The target is a MarR-family DNA-binding transcriptional regulator from Alicyclobacillus, with this sequence: MAGEMSLEVLFEDLQKVNRALRAGSLRQGDLQITRVQWMILRTLRKRPGCPIGQLAEKLDVRPSTMSQMLDRLEKMGWIIRRISSTDSRVRTVDLTPEGERVIRAVESTWLSRLRRPFEALSEEERVQLVTLFHKLAQAIPADRGVDDPDGQAIPPDRSVDEPRGPHDFATGQGDPVDR

Its site, a patch of helices and adjoining loops, is approached by a 94-residue minibinder that starts as: MSEEKREIVEMIKEALDAYGFPRKGATLEQVGVALLEVALDKVEDIDGVAEEIYPKAGNYREFAVLLAKLVFDVEDEEEAEELIEEVMEELEEA

Predicted structure:
């Protein structure tokens, strides 16, 4: 009982916390970022020099449409496009320092959403939670193929790969029934 | 057009602006991206969007139709297609 039922409770609670973190606008003061733009920036942080074709494929859009979306991000100063150093026929995309700052600003907003629930715990409970959760997280093998927001690095994504659109960026990827 | 539908149309317009897409002359593909943004903003369970949309879509038109069903909360595919046409007409007036 304790092993499997406790895991099920833990999994459900992790999903609840993750959904609460992702709820609401990605706005931060004057910073306005769409959820799709957020997914693009997160992908680029995990995959420096990502080919534009890969981004277009993930969103199920033509390369020309992806280029228009990237034009906007580049005008904001969040990304830069380059010609691949290994294949001059390939254009790649990288984050700029400002793009990194934008990602951190959004993540800081997520942390602030945890503040009240976390402070509702006693100091002893907070230390235990952080210690045990870190220990659990360290026991999970590194995931090479899935670009999840860090707030969703719970049970490994076991879903079958879907060929279309931003499926791989779904925040609820950790649902136990999604596989 | 109902007040709820009007709010959704305004969200679509804002999404187009955020991507740098034109309102007037927006392609169905661009409107589809805007619909995806609205769907992701309305539905906090992204996996729910993925389950409704990706296994069923075979092209950009089907993608937009499935997203419109989710965004406008309608079950009839023909009604969703009409709503997309209404959206595109509203965009031409903007």
């Amino acid at each position: 009982m304790a092993g499997e039922m406790s895991l099920e409770v833990l999994f459900e609670d992790l999903q609840k916390v993750n959904r609460a973190l992702r709820a609401g606008s990605l706005r931060q003061g004057d910073l306005q970022i769409t959820r799709v733009q957020w997914m693009i920036l997160r992908t680029l942080r995990k995959r420096p020099g990502c080919p534009i074709g890969q981004l277009a494929e993930k969103l199920d859009v033509r390369p020309s449409t992806m280029s228009q979306m990237l034009d906007r991000l580049e005008k904001m100063g969040w990304i830069i496009r380059r010609i691949s150093s290994t294949d001059s026929r390939v254009r790649t995309v990288d984050l700029t320092p400002e793009g990194e700052r934008v990602i951190r600003a959004v993540e800081s907003t997520w942390l602030s959403r945890l503040r009240r629930p976390f402070e509702a715990l006693s100091e002893e409970e907070r230390v235990q939670l952080v210690t045990l959760f870190h220990k659990l997280a360290q026991a999970i093998p590194a995931d090479r193929g899935v670009d999840d927001p860090d707030g969703q690095a719970i049970p490994p994504d076991r879903s079958v790969d879907e060929p279309r659109g931003p499926h791989d960026f779904a925040t609820g990827q950790g649902d136990p029934v999604d596989r | 057009m109902s007040e709820e539908k009007r709010e959704i149309v305004e969200m679509i317009k804002e999404a187009l602006d955020a991507y740098g897409f034109p309102r007037k002359g927006a392609t169905l593909e661009q409107v589809g991206v805007a619909l995806l943004e609205v769907a992701l903003d309305k539905v906090e369970d992204i996996d729910g969007v993925a389950e409704e949309i990706y296994p069923k879509a075979g092209n950009y038109r089907e993608f937009a139709v499935l997203l419109a069903k989710l965004v406008f909360d309608v079950e009839d595919e023909e009604e969703a297609e009409e709503l997309i046409e209404e959206v595109m007409e509203e965009l031409e007036e903007a």

On the target, nonpolar Val36, Val61 and Met69 lie among polar and charged residues, including Arg35, Asp60 and Arg62. All structures and outcomes here are computed, and none has been checked by experiment. Changes are always to the binder, and contact partners always belong to the target.

What happens on changing Glu29 to Asp in helix 2? The glutamate forms a salt bridge with Arg62 and hydrogen bonds to its backbone and to Thr65. The predicted effect is strongly positive, making this mutant the running best. Aspartate keeps those bonds and adds contact with Val61 as the binder shifts, so a shorter acid probably allows closer seating.

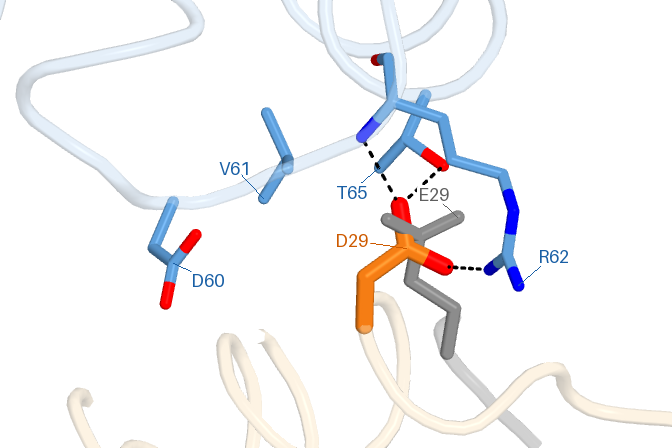
Glu29 (gray) to Asp (orange), with target Asp60, Val61, Arg62 and Thr65 in blue. These views use one predicted model apiece and draw its polar contacts as dashes; the description keeps to bonds found in a majority of the models.

How does Glu37 to Trp fare? This helix 2 glutamate rests against Thr34 and Arg35 and hydrogen bonds to the backbone of Arg35 and Val36. The change is predicted to be severely damaging, and the binder cannot be reliably placed. Tryptophan is bulky and cannot accept those bonds, which likely removes an anchor.

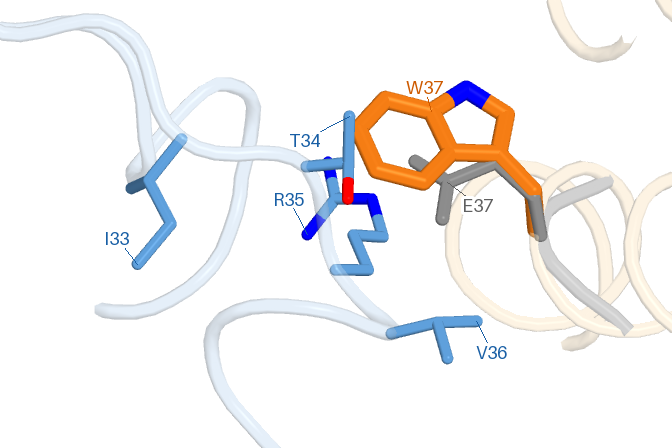
Glu37 to Trp, overlaid on the earlier pose, near target Thr34, Arg35 and Val36.

What follows from Asp29 to Asn? The aspartate touches Val61 and bonds with Arg62 and Thr65. Its replacement is predicted to impair binding greatly, and no trustworthy arrangement emerges. Asparagine is similar in size but neutral, suggesting that the charge facing Arg62 matters.

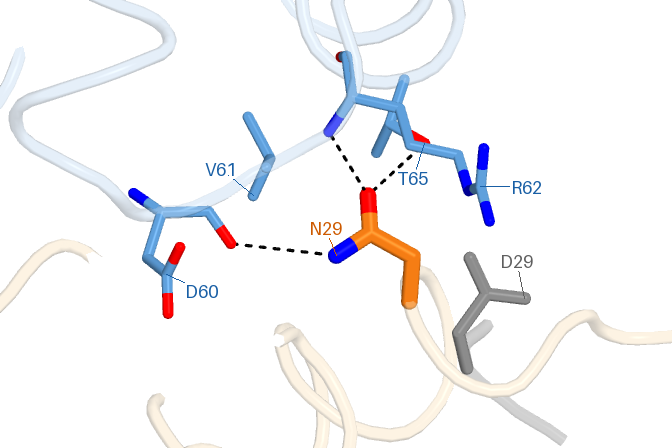
Asp29 to Asn beside target Val61, Arg62 and Thr65.

What does Glu44 to Val do? In the running best, this loop residue forms a salt bridge with Arg19, and its backbone bonds to Arg22. The change is predicted to be harmful. Valine still touches Arg19, but both polar links disappear, plausibly explaining the cost.

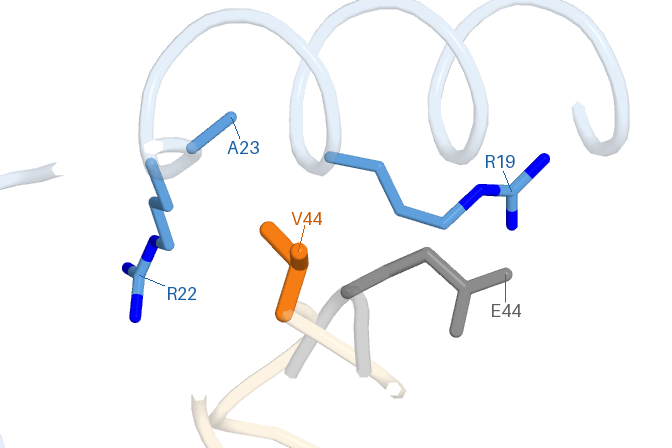
Glu44 to Val with target Arg19, Arg22 and Ala23.

And Asp29 to Ile? The aspartate's partners remain Val61, Arg62 and Thr65. The predicted effect is strongly negative, leaving the binder's placement uncertain. A hydrocarbon side chain offers neither charge nor hydrogen bonds, which fits the inference that this position needs an acid.

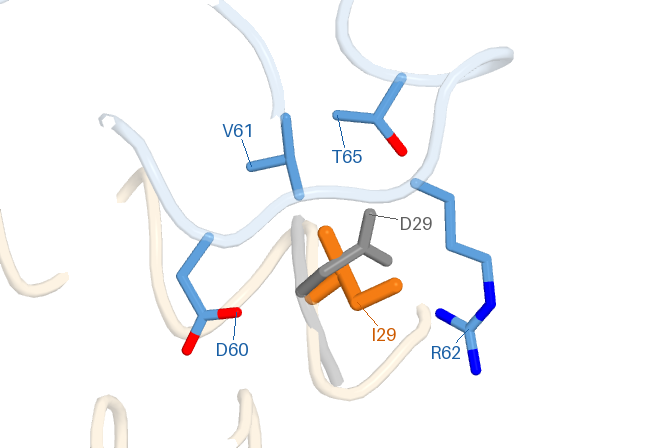
Asp29 to Ile, overlaid on the earlier pose, near target Val61, Arg62 and Thr65.

What comes of Tyr19 to Phe in helix 1? The tyrosine hydrogen bonds to Thr34 and lies against Thr34, Gln37 and Met69. Removing its hydroxyl is predicted to be helpful, and the change is kept. The bond goes, but the ring retains its neighbors and gains Val36, suggesting that nonpolar packing matters more here.

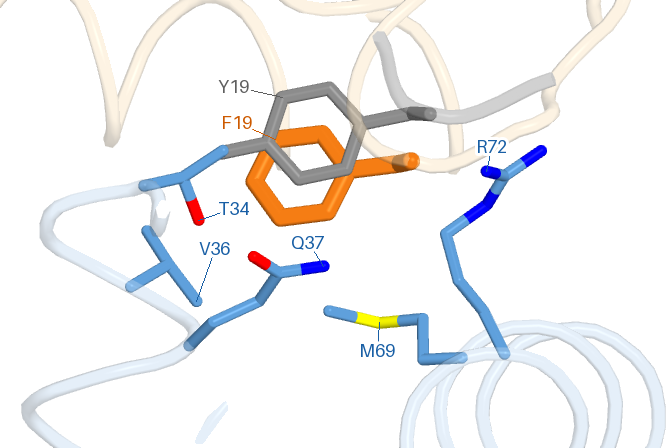
Tyr19 to Phe among target Thr34, Val36, Gln37 and Met69.

How do Asp41 to Asn and Phe63 to Arg fare together? Asp41, in helix 2, forms a salt bridge with Arg35, while Phe63, in helix 4, touches Asp60. The pair is predicted to improve binding and joins the running best. Asn41 hydrogen bonds to Arg35, Arg63 forms a salt bridge with Asp60, and the backbone of binder Asp17 gains a bond to Arg72. Pairing a charge with Asp60 may help, but neither change can be credited alone.

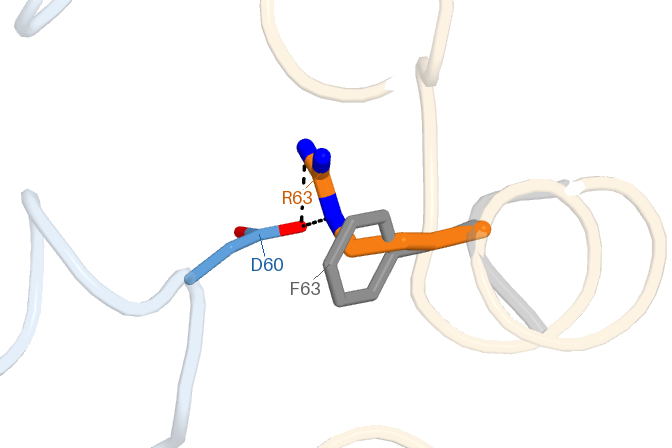
Phe63 to Arg beside target Asp60, with the old binder overlaid on the new pose.

What about Phe21 to Ile? From a loop, the ring touches Thr65, Gln68 and Met69. This mutant is predicted to be advantageous and becomes the running best. Isoleucine touches only Met69, and some contacts elsewhere lapse, but binder Val33 gains Val36 and Val61, and binder Gln30 bonds to Thr65. The smaller side chain may let helix 2 settle better.

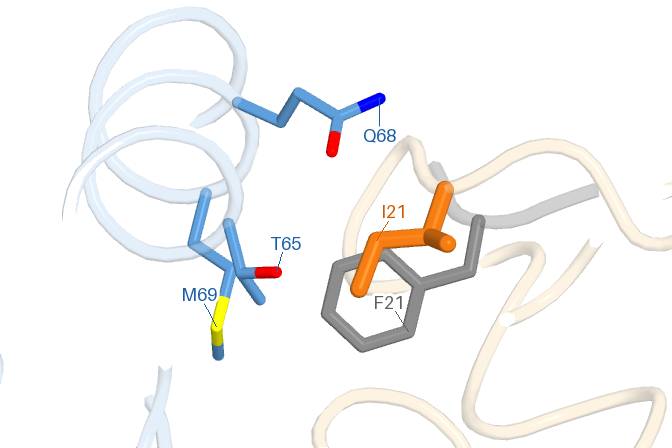
Phe21 to Ile near target Thr65, Gln68 and Met69.

What does Glu37 to Trp do in this newer setting? The glutamate lies against Thr34, Arg35 and Val36, still bonding to the backbone of the latter two. The change is again predicted to be very harmful. Tryptophan touches Thr34 and Val36 without those bonds, and binder Val33 loses Val36 and Met69. Bulk apparently cannot replace the carboxylate's hold on the backbone.

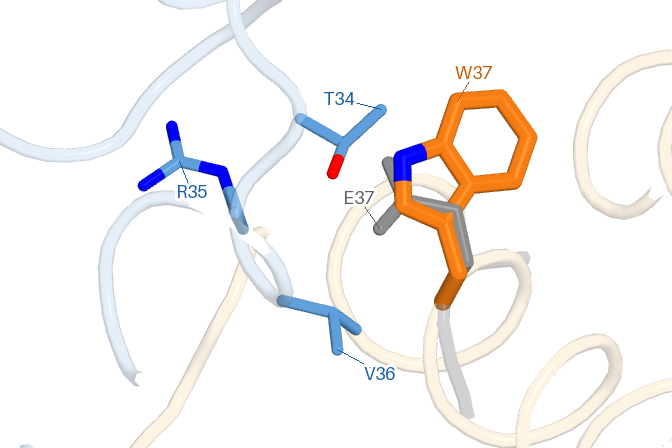
Glu37 to Trp near target Thr34, Arg35 and Val36, with the old binder overlaid on the new pose.

What is the effect of Tyr54 to Phe? This helix 3 tyrosine only grazes Lys58 and Leu59. The change is predicted to be harmless, though the running best stays. Phenylalanine makes no lasting contact, and there was probably little to lose.

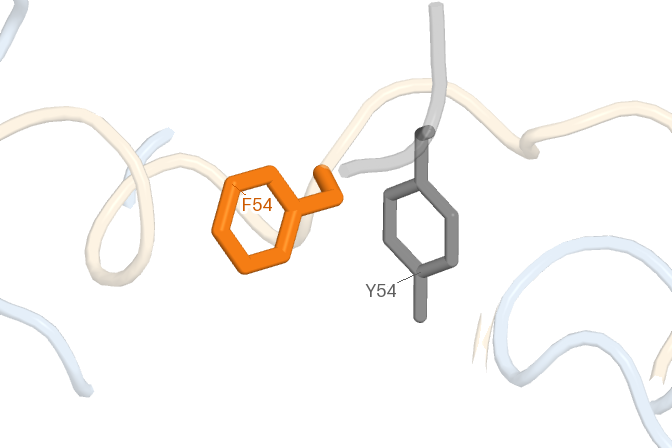
Tyr54 to Phe, with the old binder overlaid on the new pose and no target residue near enough to draw.

How does Gln30 to Glu turn out? The glutamine, in helix 2, hydrogen bonds to Thr65 and Gln68. The predicted effect is neutral, and the change is not adopted. Glutamate touches Thr65 but makes neither bond, so those bonds seem dispensable.

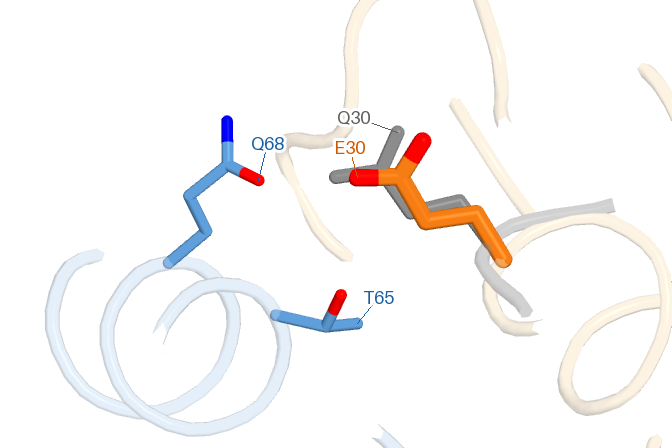
Gln30 to Glu with target Thr65 and Gln68.

What if Phe19 to Ile accompanies Leu40 to Gln? Phe19 touches Thr34, Val36 and Met69, while Leu40, in helix 2, rests on Arg35 and bonds to it through its own backbone. Together they are predicted to impair binding. Gln40 hydrogen bonds to Arg35, but binder Asn41 no longer does, and Ile19 keeps only Thr34. Losing the ring's reach is a plausible cause, although the changes are not separated.

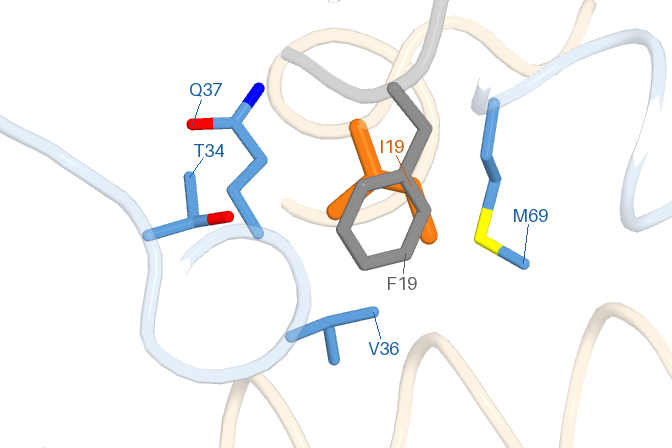
Phe19 to Ile among target Thr34, Val36, Gln37 and Met69.

What results from Leu36 to Tyr with Arg63 to Met? Binder Leu36, in helix 2, touches target Val36, while Arg63 now bonds to the backbone of Leu59 and Asp60. The pair is predicted to be tolerated, without displacing the running best. Tyr36 adds Met39 and Phe169, whereas Met63 merely rests on Asp60. A gain may offset a loss, or neither may matter much.

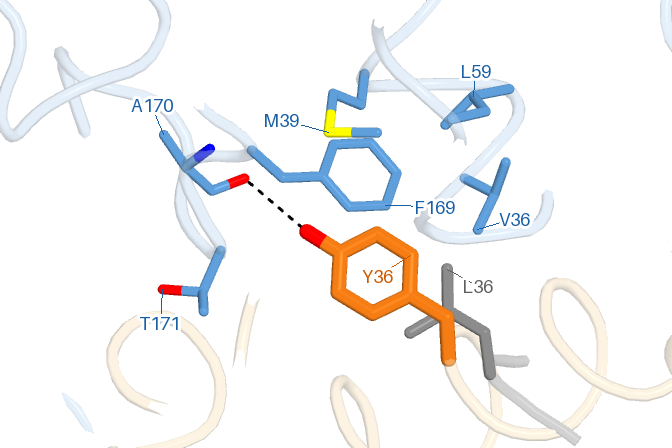
Leu36 to Tyr near target Val36, Met39, Leu59 and Phe169.

How about Ala50 to Tyr with Tyr60 to Lys? Ala50, in helix 3, has no stable partner, while Tyr60, in helix 4, lies along Asp60, Val61 and Arg62. Predicted binding is about the same, so neither change is kept. Tyr50 reaches Met39, and Lys60 trades Arg62 for a salt bridge with Asp60, while binder Arg63 loses its bonds to the target backbone. These exchanges may cancel.

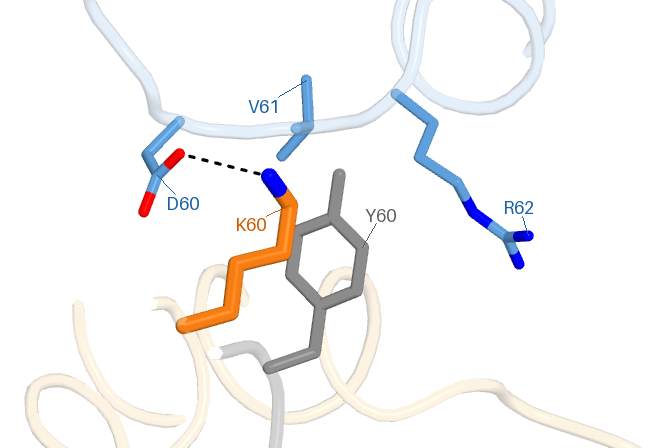
Tyr60 to Lys beside target Asp60, Val61 and Arg62.

What happens with Glu51 to Ala? This helix 3 glutamate has no consistent contact with the target. The change is predicted to be harmless, and the running best stands. Alanine also finds no partner, suggesting that the position lies outside the interface.

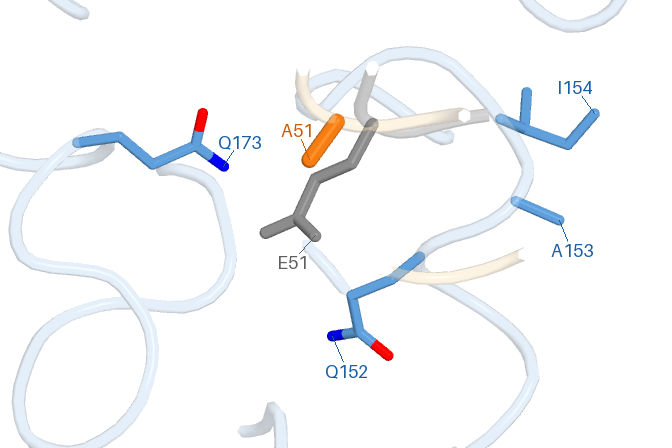
Glu51 to Ala with target Gln152, Ala153, Ile154 and Gln173.

What does Leu40 to Ala do? The leucine lies against Arg35, and its backbone bonds to that residue. Alanine is predicted to be tolerated, with no clear gain, and is not carried forward. It touches Arg35 without the bond, while binder Ile46 moves from Arg22 to Arg35, Val36 and Met39, perhaps compensating.

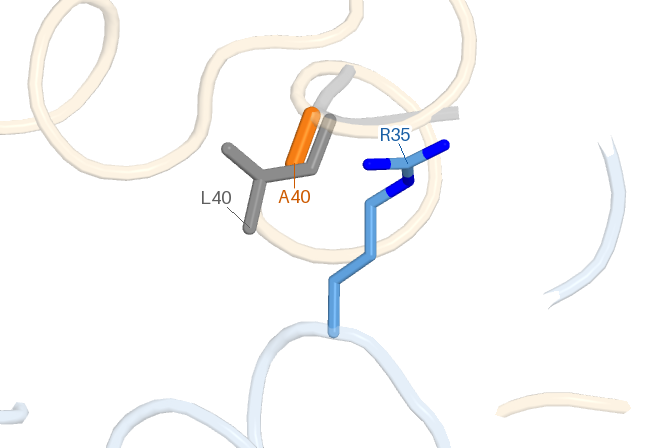
Leu40 to Ala beside target Arg35, with the old binder overlaid on the new pose.

The best design overall combines Tyr19 to Phe, Phe21 to Ile, Glu29 to Asp, Asp41 to Asn and Phe63 to Arg. It is predicted to be far better than the start, with a confidently modelled interface, and reads: MSEEKREIVEMIKEALDAFGIPRKGATLDQVGVALLEVALNKVEDIDGVAEEIYPKAGNYRERAVLLAKLVFDVEDEEEAEELIEEVMEELEEA

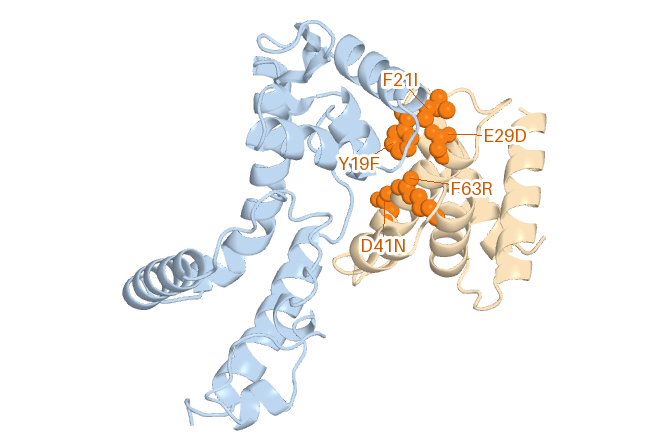
The final complex, with the target pale blue, the binder pale orange and side chains that differ from the start as orange spheres.

The predictions favor two acidic anchors on binder helix 2: a short aspartate at 29 facing target Arg62 and Thr65, and a glutamate at 37 holding the backbone of target Arg35 and Val36. Between them, target Val36 and Met69 suit nonpolar cover from binder Phe19, a compact Ile21 and Val33. At the edges, binder Asn41 and Arg63 are favored as a pair, facing target Arg35 and Asp60.

Binder positions 30, 40, 51 and 54 tolerate the single changes tried. The predictions argue against a neutral residue at 29, tryptophan at 37, valine at 44, and isoleucine at 19 combined with glutamine at 40.